# Side-chain replacements in a minibinder against a NifU N-terminal domain

An arginine on a helix, close to a group of three cysteines, is the landmark of this site. The target is the NIF system FeS cluster assembly NifU N-terminal domain-containing protein from Alphaproteobacteria, and the binder is a 94-residue miniprotein. All structures and binding effects here are computed, and none is measured.

Target sequence: MANELYQKQIIELARESRKRTRIDAPDTTIRFDNPLCGDRIDLDFLIEDGRISDIGFKVRGCALCEASSELLAQNANGYQLQELNTVGSKLSDYLVGKIENPDWEGFEVFEPVKSVPPRHECVLLPFNAIKKVI

Starting binder: DPKKEIEKMRKAMQEFAETGSEEKLLSNLAKVSYNYIIKQGYKGFGLFAVMRILLKEFAKENGLSLEYAEELVDMVYKEVKHDALYELRQRAKQ

In silico complex, binder last:
């Protein structure tokens, strides 16, 4: 069950995520509500020369949603928004065991989630939000 | 009657005071509350009101902020809600 998913690194990422703020005048905002569980994310991006130069967000969700959103903010600068769909697809493949190495250094904290398929959507929340719009 | 659950939650808090393991506290509180909700159905979410009172009491006794106690309750609630709602929905499909 999910009560074994608390690890120090996930808790720390979730706490860092809570320090993040929205961007006042973003170039793009992506908003997603999950009606089944009430999770919500607002993602703000600044774009320079077609690539992400800054990220702000506010997430209402579990520690996994928070940790994933923080890792997005830590790693996505320099990407085109479209490229984040590929990052999300590879993260999904990592969670189901199709690949061994995720794209971003921090994604390995989600190793324990592999055995809890109902929680994969928590980890994927920010990427699923991006995919729905982009 | 959540008497056993309250005792387990107090034990988890005492263990946290002795060991400093926050992840173990969160895990134990989630386990207790999840099991109670699965047993009681939706009404079992009422346990979180009790958990909040106990964590605030614990925070006062141990020199921790009430804001920290609220954060802990919120973290447990959000995790347990995901798992409990999923499980209750699966059982409703049967």
């Amino acid at each position: 069950m999910a009560n074994e998913l608390y690890q120090k690194q996930i808790i720390e990422l979730a706490r860092e995520s809570r320090k993040r703020t929205r961007i006042d005048a973003p170039d793009t905002t992506i908003r997603f509500d999950n009606p089944l569980c009430g999770d919500r994310i607002d993602l703000d991006f600044l774009i320079e020369d077609g690539r992400i130069s800054d990220i702000g967000f506010k997430v209402r969700g579990c520690a996994l949603c928070e940790a994933s959103s923080e890792l997005l903010a830590q790693n996505a600068n320099g990407y085109q928004l479209q490229e984040l769909n590929t990052v999300g697809s590879k993260l999904s493949d990592y969670l189901v065991g199709k690949i061994e190495n995720p794209d971003w250094e921090g994604f390995e904290v989600f190793e324990p989630v592999k055995s809890v398929p109902p929680r994969h959507e928590c980890v994927l929340l920010p990427f699923n939000a991006i995919k729905k719009v982009i | 009657d959540p008497k056993k659950e309250i005792e387990k939650m107090r034990k988890a808090m005492q263990e946290f005071a002795e060991t400093g393991s926050e992840e173990k506290l969160l895990s134990n509180l989630a386990k207790v509350s999840y099991n109670y909700i699965i047993k009681q159905g939706y009404k079992g979410f009422g346990l979180f009101a009790v958990m909040r009172i106990l964590l605030k009491e614990f925070a006062k006794e141990n020199g921790l902020s009430l804001e920290y106690a609220e954060e802990l309750v919120d973290m447990v609630y959000k995790e347990v809600k995901h798992d409990a709602l999923y499980e209750l929905r699966q059982r409703a499909k049967q």

That arginine is the target's R119, and the cysteines are C37, C62 and C122. Binder helix 4 runs past them, while helix 2 lies against the target's N3, Y6, I11 and R15. Each round is compared with the reference, the best design so far. Replaced residues always belong to the binder, and their contact partners to the target.

## Round 1: R89K

R89, on helix 4, rests against L36 and hydrogen-bonds to its backbone. Predicted affinity is about the same with lysine, so the reference stays. K89 has no lasting contact, which suggests the L36 interaction is worth little here, although a new salt bridge from binder K78 to E66 may compensate.

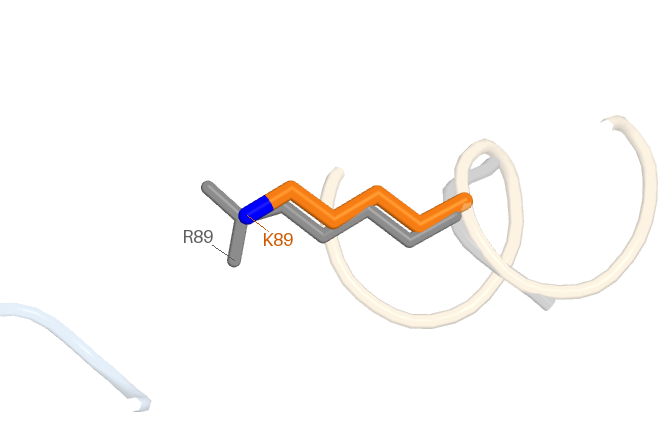
R89K with the old binder overlaid on the new pose and no target residue near enough to draw; close-ups show old side chains gray, new ones orange and target residues blue. Here and below, any dashes link polar atoms that lie close in one sampled model; a bond that most other predictions lack is treated as absent in the text.

## Round 2: K31L

K31, on helix 2, only grazes N3. The predicted effect is neutral, and leucine is not kept. L31 finds no steady partner, so the position is probably too peripheral to matter.

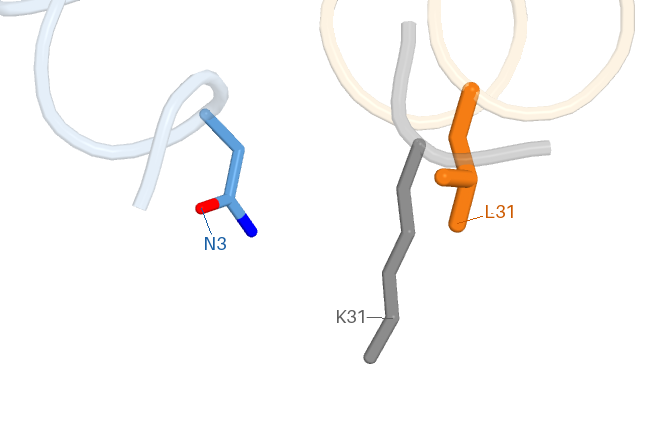
K31L with target N3.

## Round 3: M75F and L85F

On helix 4, M75 lies against I11 and has a backbone hydrogen bond to Y6, while L85 just brushes L36. The pair comes out ahead in the prediction and enters the reference.

F75 keeps the hydrogen bond and packs against A14, R15, R18 and A63, whereas F85 has no stable contact. Small alanines and the aliphatic stems of arginines plausibly make a good seat for a ring, but neither replacement is tested alone.

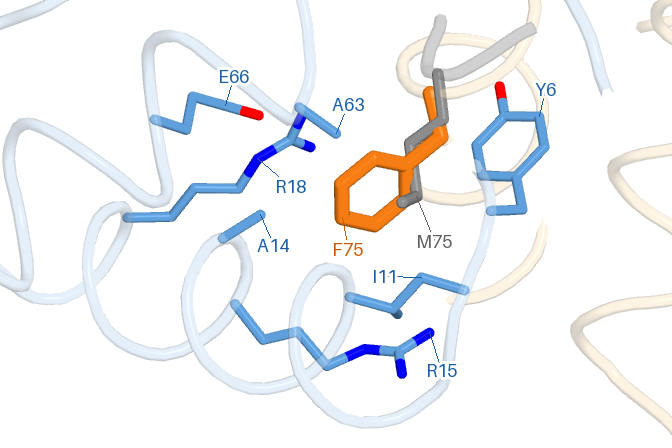
M75F among target Y6, I11, A14, R15, R18, A63 and E66.

## Round 4: L26F and E71Q

L26, on helix 2, sits against Y6 and I11. E71, on helix 4, packs along R15 and forms a salt bridge with it. Predicted binding is much weaker, and both replacements are dropped. The model cannot place this binder reliably. Crowding by the ring, loss of the charge pair, or both could be responsible.

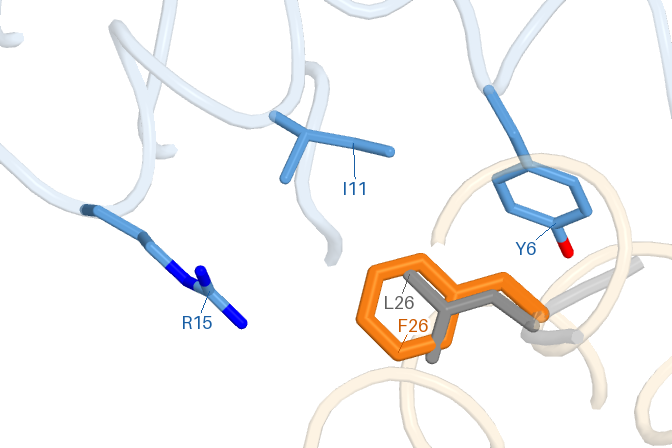
L26F with target Y6, I11 and R15.

## Round 5: E79Y

E79, on helix 4, touches Y6 and pairs with the charge of R119. With tyrosine, predicted affinity is higher, and this becomes the reference.

Y79 hydrogen-bonds to the backbone of N3, packs against L5, Y6 and R119, and has a backbone hydrogen bond to R119. These contacts apparently outweigh the lost salt bridge.

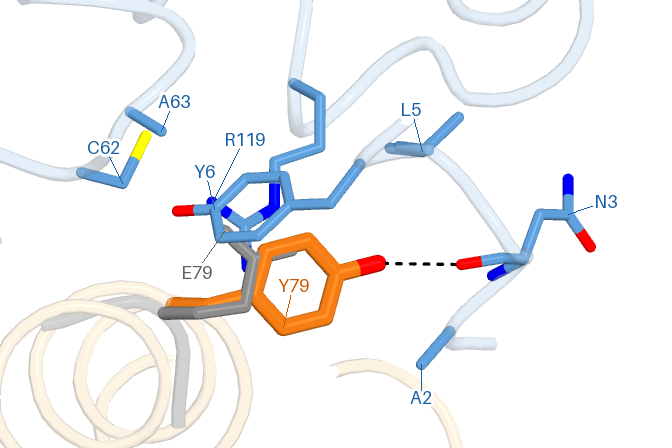
E79Y among target A2, N3, L5, Y6, C62, A63 and R119.

## Round 6: E23L

E23, on helix 2, leans on Q7. Leucine falls far behind in the prediction and is discarded, with no dependable pose to inspect. This edge may prefer a polar or acidic group, but the contact with Q7 does not explain so large a loss.

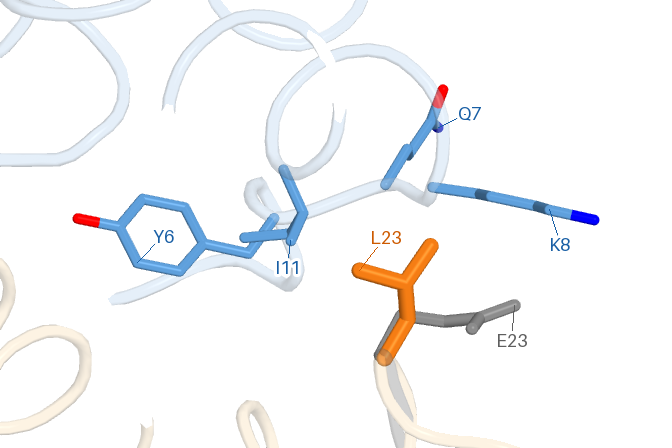
E23L overlaid on the earlier design's pose, with target Y6, Q7, K8 and I11.

## Round 7: Y79A and H82K

Y79 contacts N3, L5, Y6 and R119. H82, one turn along, packs against C37, R119 and C122 and hydrogen-bonds to E121. The predicted effect is strongly negative, so the reference stands.

The binding mode is uncertain. Alanine removes both the ring and the hydroxyl, a plausible cause, though this round cannot separate that from the lysine's effect.

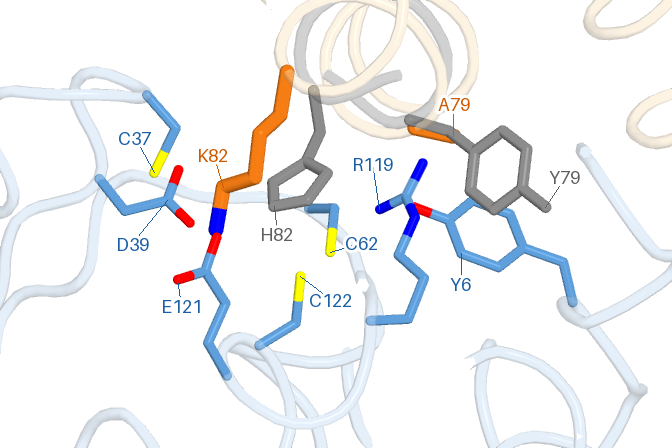
Y79A and H82K overlaid on the earlier design's pose, with target Y6, C37, D39, C62, R119, E121 and C122.

## Round 8: E22M

E22, on helix 2, forms a salt bridge with R15. Predicted affinity is far lower with methionine, which is not adopted. No trustworthy complex emerges. Methionine has similar reach but no charge, so the ion pair is probably what counts.

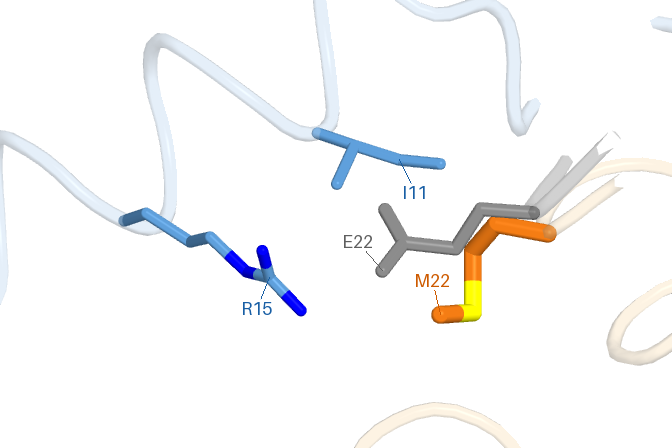
E22M with target I11 and R15.

## Round 9: E71Q

E71 lies along R15 and pairs with its charge. Changed on its own to glutamine, it gives weaker predicted binding, so glutamate stays.

Q71 still packs on R15 but offers a neutral hydrogen bond in place of the salt bridge. The shape is nearly identical, which points to charge. The milder loss hints that L26F added to the damage in round 4, though the reference has changed since.

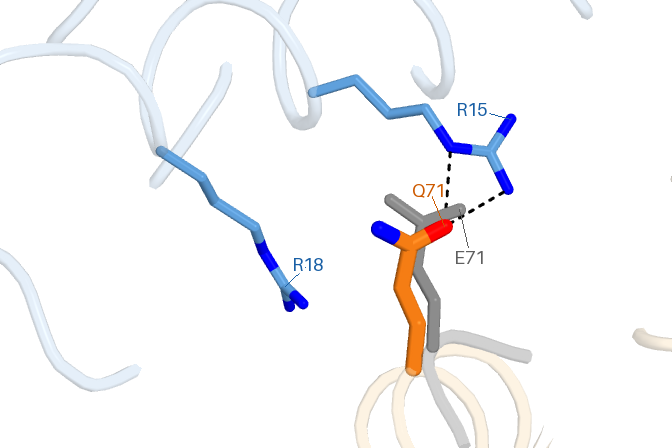
E71Q with target R15 and R18.

## Round 10: F75L and Y79F

F75 sits among A14, R15, R18 and A63, and Y79 links the backbone of N3 with L5, Y6 and R119. This variant comes out far behind in the prediction and is set aside.

Its placement is unreliable. Leucine may underfill the seat at 75, and phenylalanine lacks the hydrogen-bonding hydroxyl at 79. Either could account for the loss.

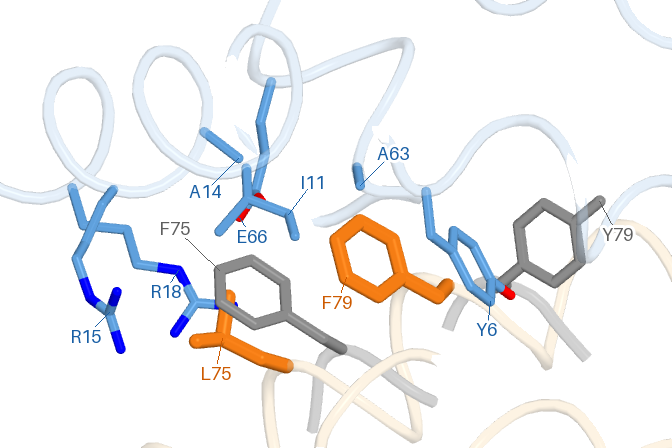
F75L and Y79F with target Y6, I11, A14, R15, R18, A63 and E66.

## Round 11: Y79D

Y79 again starts from its contacts with N3, L5, Y6 and R119. Predicted binding is stronger with aspartate, which is carried forward.

D79 packs against Y6 and hydrogen-bonds to it, keeps the backbone hydrogen bond to R119, and restores a salt bridge to that arginine. Charge alone cannot explain the series, since tyrosine beats glutamate. Well-placed hydrogen bonding is the likelier theme, and the shorter acid may fit it best.

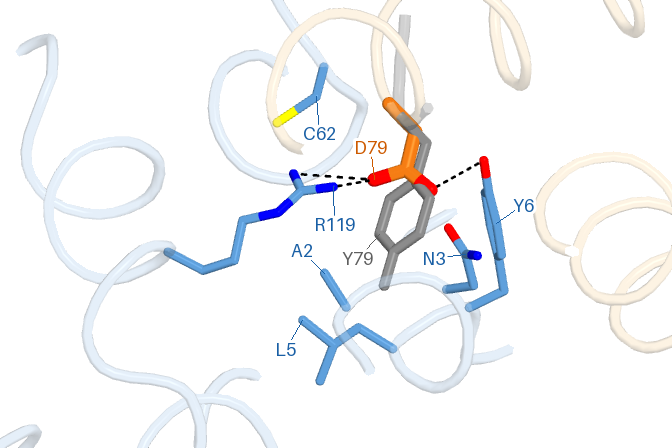
Y79D among target A2, N3, L5, Y6, C62 and R119.

## Round 12: H82K and Y86L

H82 touches C37, R119 and C122 and hydrogen-bonds to E121. Y86, further along helix 4, has no steady partner at this stage. Predicted affinity is much higher, and both replacements join the reference.

K82 forms salt bridges with D39 and E121 while packing against R119, E121 and C122. L86 settles on P118 and R119. Binder F85 also reaches L36, and binder R89 now pairs with E121. A flexible cation suits this acidic patch and leucine suits the proline surface, but the credit is shared. Lysine's place in this design makes Y79A the likelier culprit in round 7.

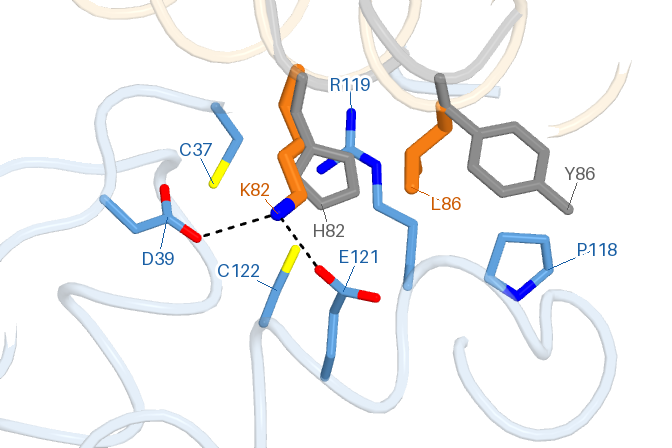
H82K and Y86L with target C37, D39, P118, R119, E121 and C122.

## Round 13: R89P

R89 now holds a salt bridge to E121. Proline has a large negative predicted effect and is rejected. No pose is well supported. Proline removes the charge and probably also distorts the end of helix 4.

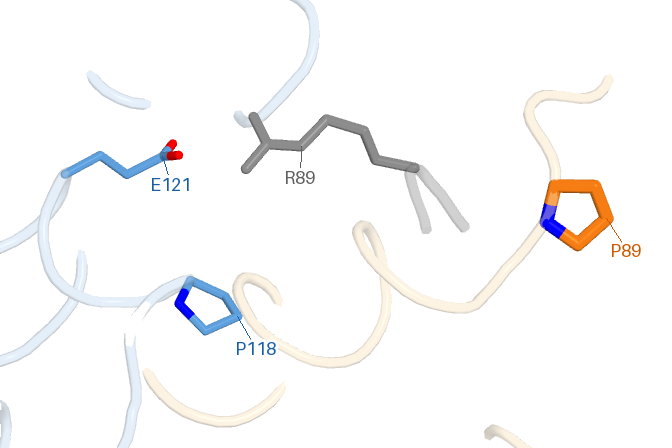
R89P overlaid on the earlier design's pose, with target P118 and E121.

## Round 14: L26I and Y34K

On helix 2, L26 rests on Y6 and I11, while Y34 has no persistent contact. The pair comes out behind in the prediction, leaving the reference unchanged.

I26 keeps the same partners, but K34 puts a positive charge near R119, and binder D83 loses its contact with M1. Repulsion is a reasonable guess, though isoleucine's different branching could contribute.

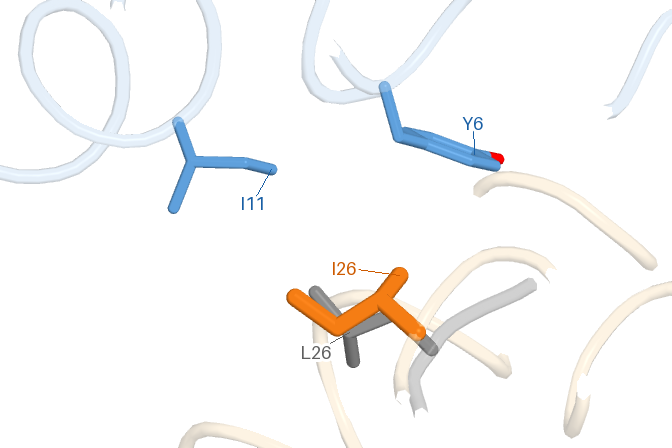
L26I with target Y6 and I11.

## Round 15: Y34P and Y68F

Y34 has no regular partner, and Y68, on helix 4, only skims R15. Predicted binding is far weaker, and neither is retained. The model finds no convincing arrangement. Such marginal contacts do not explain this, but proline may disrupt helix 2.

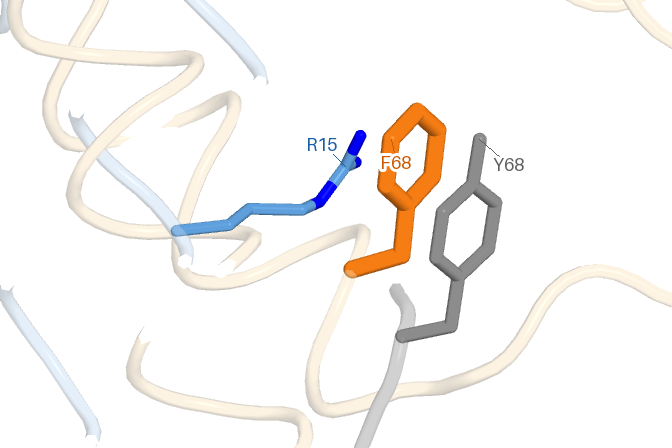
Y68F overlaid on the earlier design's pose, with target R15.

## Round 16: K78R

K78, on helix 4, packs against G61, close to the like charge of R18. Predicted affinity is much lower with arginine, so lysine remains.

R78 gains a salt bridge to E66 and a hydrogen bond to the G61 backbone, and is still near R18. Meanwhile binder F85 loses L36 and C37, and binder D83 loses M1. The bulkier group may shift the helix, costing more than it gains locally.

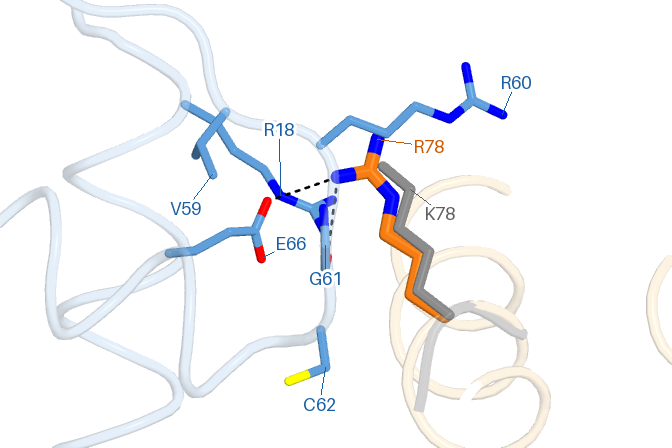
K78R among target R18, V59, R60, G61, C62 and E66.

## Round 17: R89K

This repeats the replacement from round 1, with R89 now paired to E121. The predicted effect is strongly negative, and arginine stays.

K89 makes no lasting contact, and the same contacts of binder F85 and D83 disappear. Arginine's reach and broad guanidinium group seem to matter once the residue engages E121, so a replacement that is neutral in one background can be costly in another.

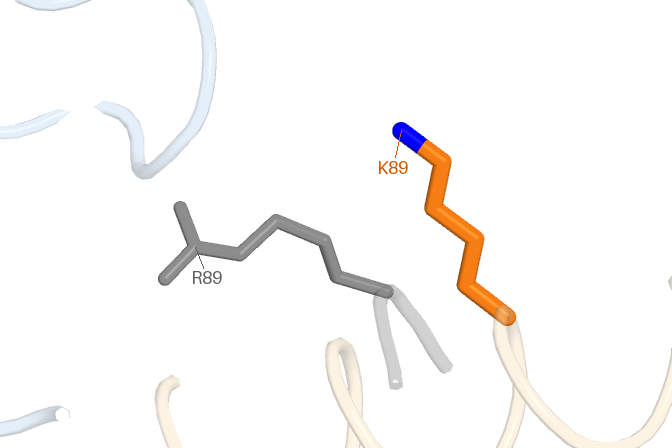
R89K with the old binder overlaid on the new pose and no target residue near enough to draw.

## The resulting design

The best design is the one from round 12, carrying M75F, E79D, H82K, L85F and Y86L. Its predicted binding is far stronger than the starting binder's, and its interface is modelled with confidence.

Final binder: DPKKEIEKMRKAMQEFAETGSEEKLLSNLAKVSYNYIIKQGYKGFGLFAVMRILLKEFAKENGLSLEYAEELVDFVYKDVKKDAFLELRQRAKQ

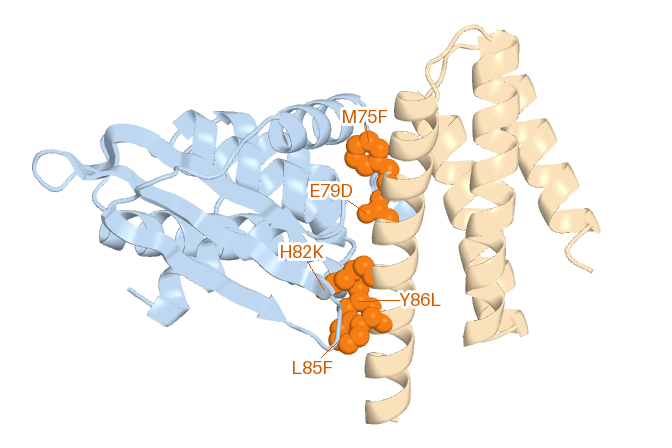
The whole final complex, with the target pale blue, the binder pale orange and side chains that differ from the start as orange spheres.

## What this target wants

The predictions favor acids facing the target's arginines: binder E22 and E71 at R15, D74 at R18 and D83 at R119. Position 79 does best with aspartate, which in the final model hydrogen-bonds to Y6 and the A63 backbone. The target's acidic patch calls for cations, with binder K82 at D39 and E121 and binder R89 at E121.

The favored packing uses binder L26 against Y6 and I11, F75 over A14, R15, R18 and A63, F85 against L36 and C37, and L86 against P118 and R119. Support for these comes from combined replacements.

The predictions argue against neutralizing binder E22 or E71, putting leucine at 23, enlarging K78, or swapping R89 for lysine once it pairs with E121. Prolines in the binding helices, extra positive charge near R119 and a nonpolar residue at 79 also look unfavorable, although most of that evidence comes from paired changes.